The starting design was a helical minibinder of 69 residues, modelled with its second and third helices against a mostly helical patch of an SGNH hydrolase-type esterase domain-containing protein from Pectinidae. All structures and outcomes described here were computed, and none was confirmed by experiment.

Target sequence: MKVVIIGHSFVRRLRELVEKDSDCANLRLETDKFQVNFRARGGLTVHKLRQQAELLSFNHTDLVFLQIGGNDLSTLSPYQVAHSIFDIVEHILNVNRARHVVVGQLFWRSPEATKSDLYNDKVVRTNLLLSEGAQCSRRITFWRHRGFWKKTLSFLSVDGVHLHVQAQRKYLQSVKAAILTVAKTID

Starting binder sequence: MSELEKKLRKVVKKNGGSSWYEIFAALLALRQELLSQWDPESEDYDKKRKEFNKEFRKIMKRIFKELEK

Predicted structure:
Amino acid sequence: MKVVIIGHSFVRRLRELVEKDSDCANLRLETDKFQVNFRARGGLTVHKLRQQAELLSFNHTDLVFLQIGGNDLSTLSPYQVAHSIFDIVEHILNVNRARHVVVGQLFWRSPEATKSDLYNDKVVRTNLLLSEGAQCSRRITFWRHRGFWKKTLSFLSVDGVHLHVQAQRKYLQSVKAAILTVAKTID
Amino acid sequence: MSELEKKLRKVVKKNGGSSWYEIFAALLALRQELLSQWDPESEDYDKKRKEFNKEFRKIMKRIFKELEK
């Protein structure tokens, strides 16, 4: 099964963990069953992703896991972010010929790290829109990351944006679980 | 066909040729317009809103399943 994981710094740091720690190689998936590739860039927005041909240089992929939108919310409404995510999901399905796309739940950030008191409300509203929209297509899944909905924001590092070390390992397990769960429905 | 379903299908027909996510956006706008007509201070507002949203999602899922054919 060919898997491509696309996103901003959460995916970049996931790739780094996979490369650095042999216990995390291939997202702890069996290499004879799953071929995992990463397409990541820090600061990535949906608009930037659409403009970067190298990040979308794959075809005939079984599964794409997409973690994007958190960097868009500083300037765009939840509605605009959800719309842009579904637009690029359709590009991935129809142009890259992916069989299925998983959209990862967006994460809260600390108030200190955002330029907007409304950022976390926008996250909640965007995730609701993504969840409802994904139910309108059998080729799209909205994936909730269990263990990351705590108002204490204890999963964040001191910068208020990125996952701390242990939370990054939890994120790996969440992405692995998404791939395994959706792989059962593709067959 | 319920009156609610007729309203959703009218929006879908009006947006013929649009992408599915543009049709989805138009249906969400309809949902908000219909909800805004209710008195949020009425005694059973929360119950009616929950039932309305449940029925709206059910019809919307059925419509999009048909559109995927």

Binder helix 2 supplied most of the interface. Its aromatic residues W20, Y21 and F24 covered the target surface around F86, G133 and C136, while R31 formed a salt bridge with target E132. From helix 3, M60, K61, F64 and E68 met the target stretch from Q135 to R138.

The first variant was Y21->K + F64->Y. Binder Y21 had rested against target H83, F86, D87 and E90, hydrogen bonding to D87, and F64 against target C136. For this variant, the predicted affinity declined sharply, and the starting design remained the running best. The binder could no longer be placed reliably. Either removing one ring or adding a hydroxyl to the other could have been responsible.

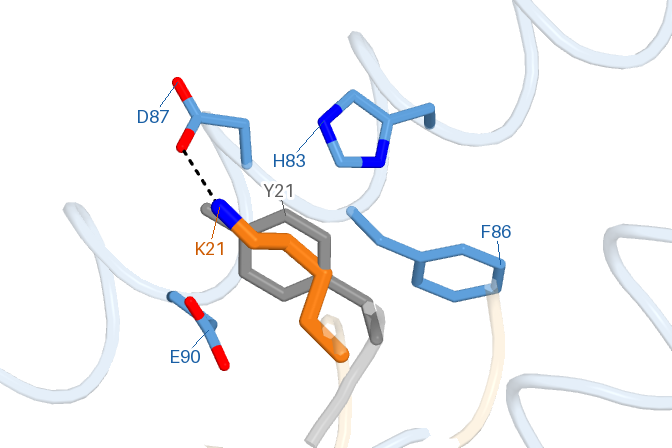
Y21->K beside target H83, F86, D87 and E90, with the old side chain in gray, the new one in orange and target residues in blue. Only one of the repeated predictions is pictured each time, with dashes for its possible hydrogen bonds; the text follows the consensus of the predictions, so the two can differ.

F64->E changed only the binder ring that lay against target C136. After this replacement, the computed affinity was far lower, and the variant was discarded. No dependable binding arrangement emerged, which suggested that a charged carboxylate could not stand in for a nonpolar ring at this site.

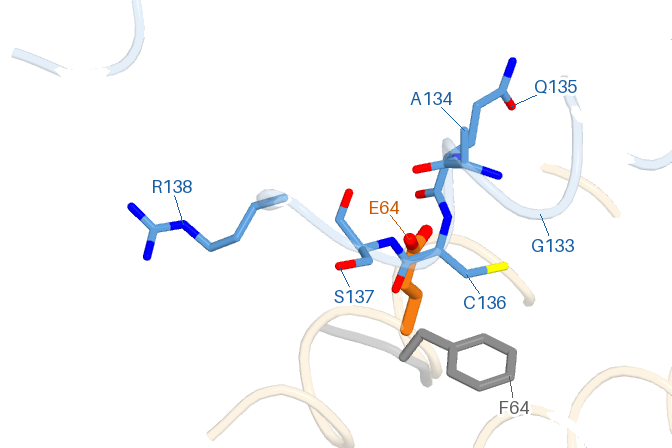
F64->E, overlaid on the earlier design's pose, with target residues G133 to R138.

F52->L + K69->Q altered a helix 3 residue and the binder's last residue, neither in consistent contact with the target. Binding was expected to be stronger than the running best's, and both replacements were kept. The new residues also made no lasting contact, but binder L28 gained one with target L129, while M60 lost its own with target C136. These shifts did not clearly explain the gain.

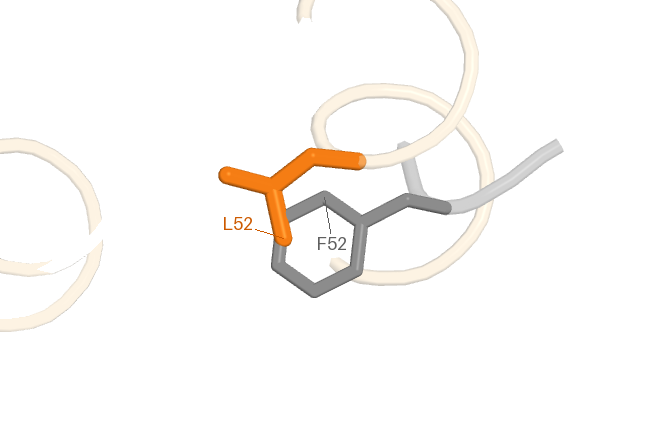
F52->L, with no target residue near enough to be drawn.

A25->F replaced a helix 2 alanine that had touched only target Y79. Introducing it gave a large improvement in predicted binding, and it was carried forward. The ring reached target Y79, A82, H83 and F86, and binder E22 gained a hydrogen bond to H83, although binder L28 and R57 loosened from target L129 and E132, respectively. Phenylalanine probably filled a largely aromatic hollow that a methyl group had left vacant.

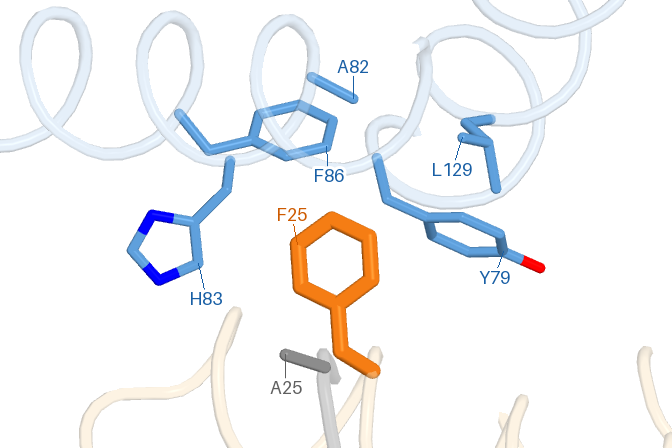
A25->F among target Y79, A82, H83, F86 and L129.

K65->R concerned a helix 3 lysine lying near the similarly charged target R138. Following this replacement, the modelled complex showed essentially unchanged binding, and lysine was retained. Arginine left a positive charge beside R138, so any repulsion presumably persisted. Binder K61 lost its contact with target Q135 at no evident cost.

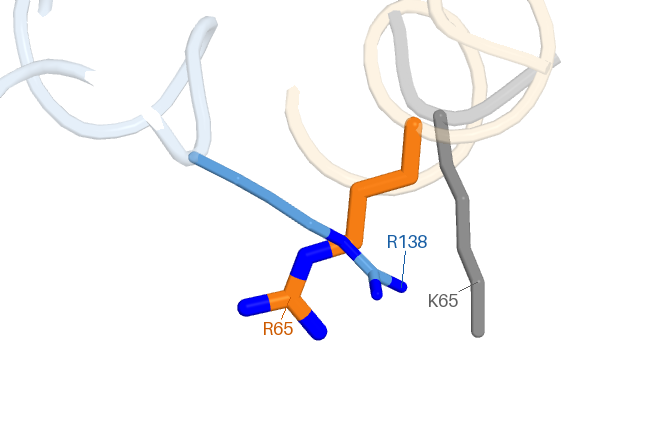
K65->R next to target R138.

In R31->G + R57->E, the first arginine had formed the salt bridge with target E132, and the second, on helix 3, had only grazed target E132 and Q135. The variant was predicted to bind worse and was set aside. Neither new residue engaged the target, and binder K61 again left Q135. The lost salt bridge was a plausible cause, though glycine's poor helix propensity or a new negative charge near E132 may also have contributed.

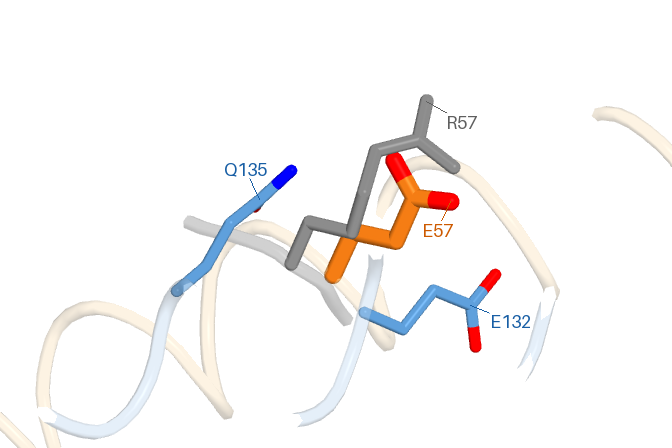
R57->E with target E132 and Q135.

R31->Y + F64->S replaced both the binder's charged partner for target E132 and its ring against target C136. The computed affinity fell steeply, and the running best stood. The complex was too uncertain for contacts to be assigned. Two useful interactions had probably been removed together, but their costs could not be separated.

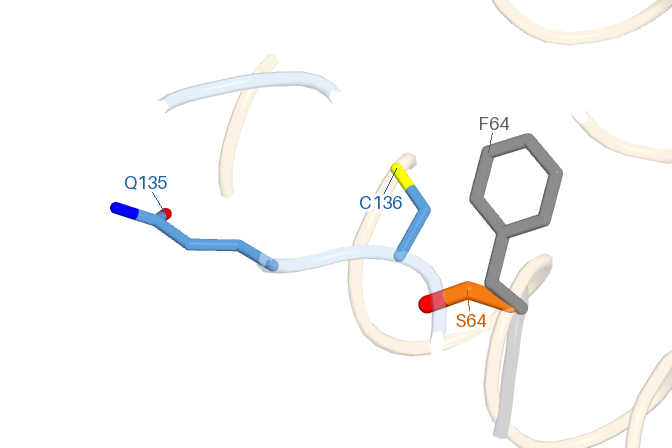
F64->S with target Q135 and C136.

W20->F changed the helix 2 tryptophan that spanned target F86, E90, G133, C136 and I140 and hydrogen bonded to E90. Afterwards the predicted affinity was lower, so tryptophan stayed. Phenylalanine reached only F86 and I140, and binder E22 sat less snugly against target H83. The site appeared to favor the indole, which offers both a broader surface and a hydrogen bond donor.

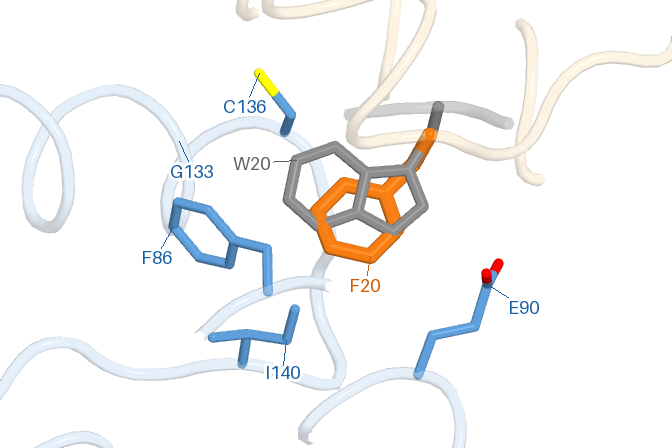
W20->F among target F86, E90, G133, C136 and I140.

L28->D + K61->T involved a helix 2 leucine that brushed target L129 and E132 and a helix 3 lysine lying against target Q135. Binding was expected to be on par with the running best's, and neither replacement was adopted. Binder D28 brought a like charge near E132 and T61 made no stable contact, while F24 gained one with L129. Either both positions were tolerant or small effects cancelled.

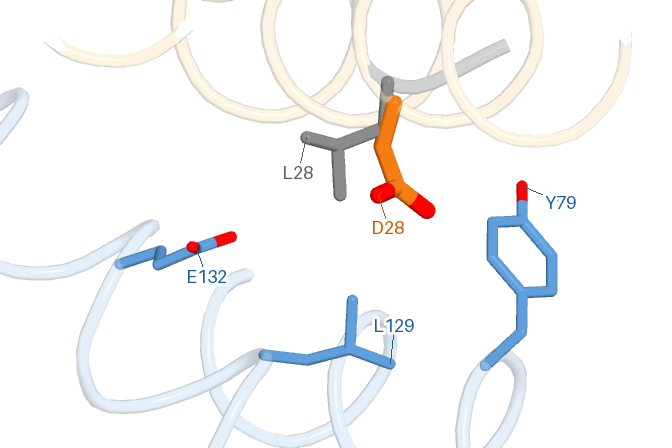
L28->D near target Y79, L129 and E132.

R57->M exchanged the helix 3 arginine that skimmed target E132 and Q135. Introducing it brought an improvement in modelled binding, and the variant became the running best. Methionine settled against both residues, and binder M60 regained target C136, though E68 lost packing against target R138. A flexible, uncharged side chain probably fitted better along the methylene groups of E132 and Q135, with binder R31 still supplying the countercharge.

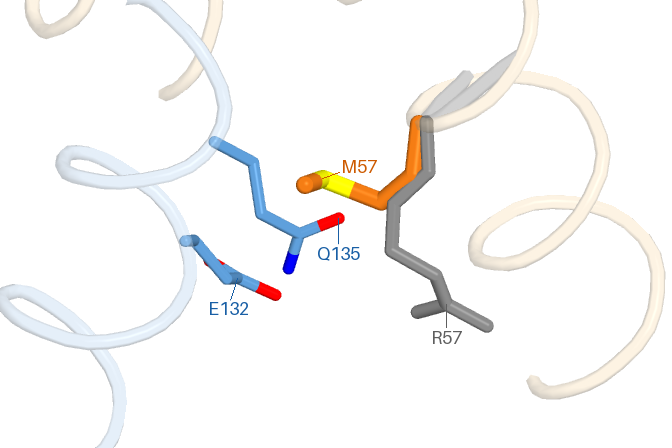
R57->M beside target E132 and Q135.

R31->K + F64->V altered the salt bridge to target E132 and the ring on target C136. Following these replacements, the complex showed severely impaired binding in the prediction, and both were dropped. Binder K31 scarcely reached E132, V64 still touched C136, and E68 lost its hydrogen bond to the target R138 backbone. Preserving charge and hydrophobicity was apparently insufficient, with side chain shape mattering at one position or both.

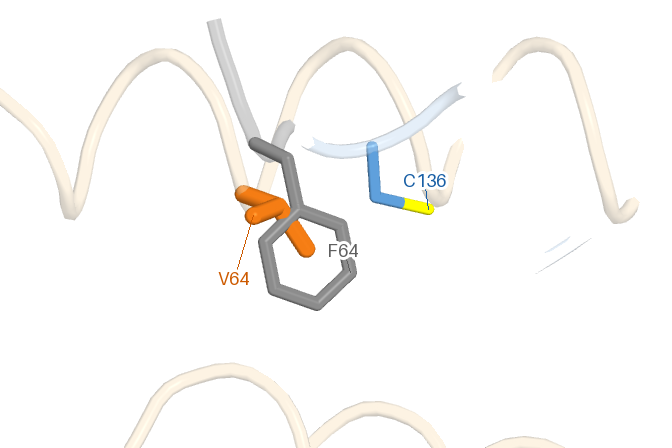
F64->V beside target C136.

K61->T was then made alone, replacing the lysine that leaned on target Q135. The variant was predicted to bind about equally well, and the running best was unchanged. The shorter threonine made only glancing contact with Q135, implying that the lysine's contact contributed little.

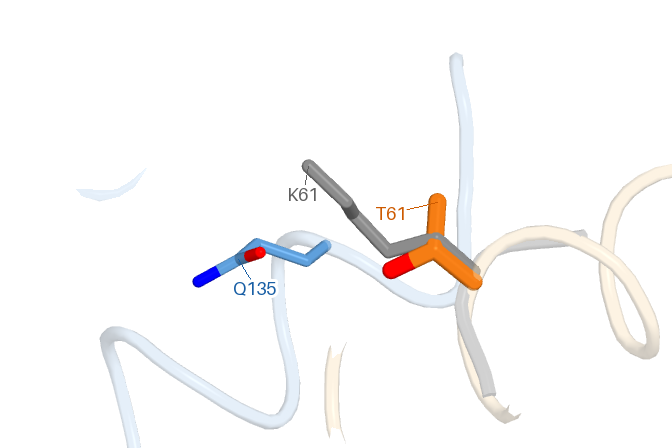
K61->T with target Q135.

F25->W enlarged the binder ring seated among target Y79, A82, H83 and F86. For this variant, the predicted affinity declined, and phenylalanine was kept. Tryptophan held those contacts and added target L129, but binder E22 lost its hydrogen bond and packing with H83, and M60 parted from target C136. Despite some new contacts around target S137 and R138, the larger ring may have overfilled the hollow and displaced its neighbors.

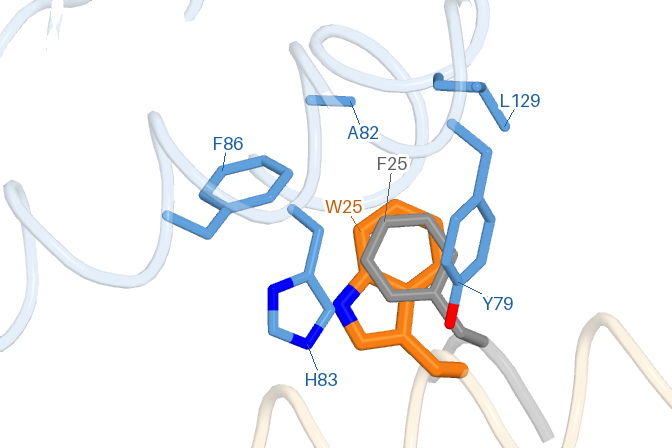
F25->W among target Y79, A82, H83, F86 and L129.

In L28->V + M60->V, the leucine had lightly touched target L129 and E132, and the methionine had rested on target C136. After these replacements, the computed affinity was higher, and both were carried forward. Binder V28 and F25 now lay against L129, whereas V60 hardly met C136. Binder W20 reached target S137, and E68 traded its backbone hydrogen bond with target R138 for packing. Smaller side chains may have let the helices seat more closely, but neither replacement could be credited alone.

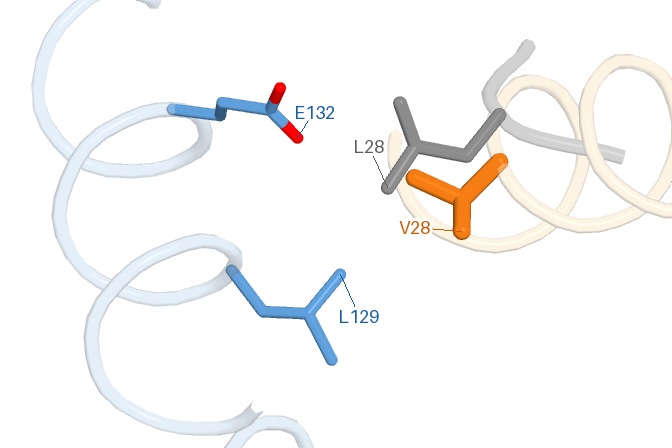
L28->V with target L129 and E132.

K10->A replaced a helix 1 lysine that had no persistent target contact. Binding was expected to match the running best's, and the replacement was not kept. Alanine likewise stayed out of the interface, which probably explained the neutral result, although binder V28 picked up a contact with target Y79.

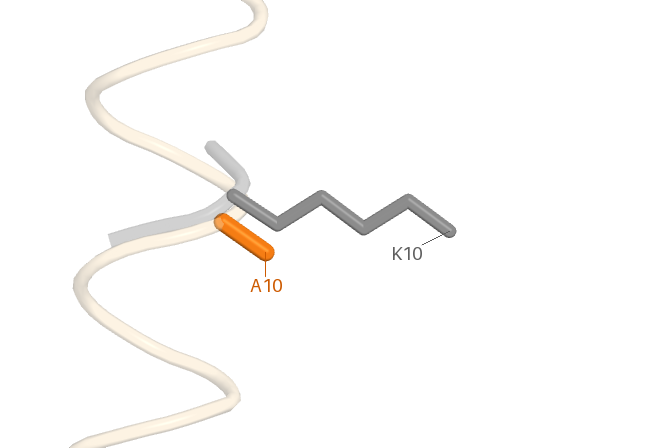
K10->A, with no target residue within drawing distance.

The best design overall therefore carried A25->F + L28->V + F52->L + R57->M + M60->V + K69->Q. It was predicted to bind far better than the starting design, with a confidently modelled interface.

Final binder sequence: MSELEKKLRKVVKKNGGSSWYEIFFALVALRQELLSQWDPESEDYDKKRKELNKEFMKIVKRIFKELEQ

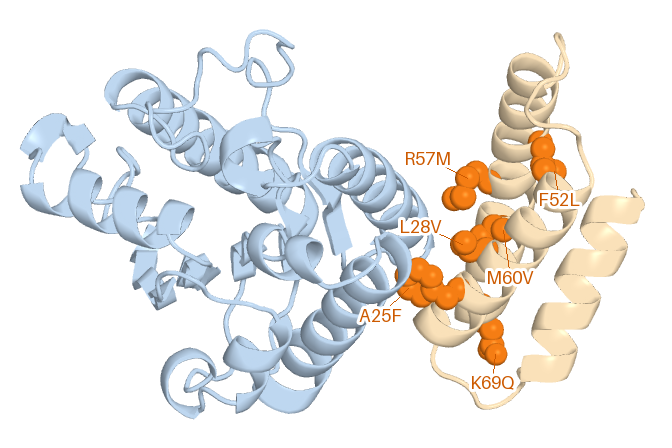
The final complex, with the target in pale blue, the binder in pale orange and the side chains that differ from the start as orange spheres.

Taken together, the predictions favored an aromatic face on binder helix 2. They preferred tryptophan to phenylalanine at position 20, where it reached from target F86 to C136 and hydrogen bonded to E90. At position 25 they preferred phenylalanine to both alanine and tryptophan, filling the space by target Y79, A82, H83 and F86. Binder Y21 and F24 completed this face, though neither was tested alone. On helix 3, they favored phenylalanine at 64 against target C136 and methionine at 57 along target E132 and Q135. Arginine at 31, paired with E132, and compact valines at 28 and 60 were supported only by combined replacements, while positions 10, 61 and 65 tolerated the changes tried. The predictions argued against shrinking W20, enlarging F25, disturbing the R31 salt bridge and, most consistently, replacing F64, since every variant without that phenylalanine fared far worse.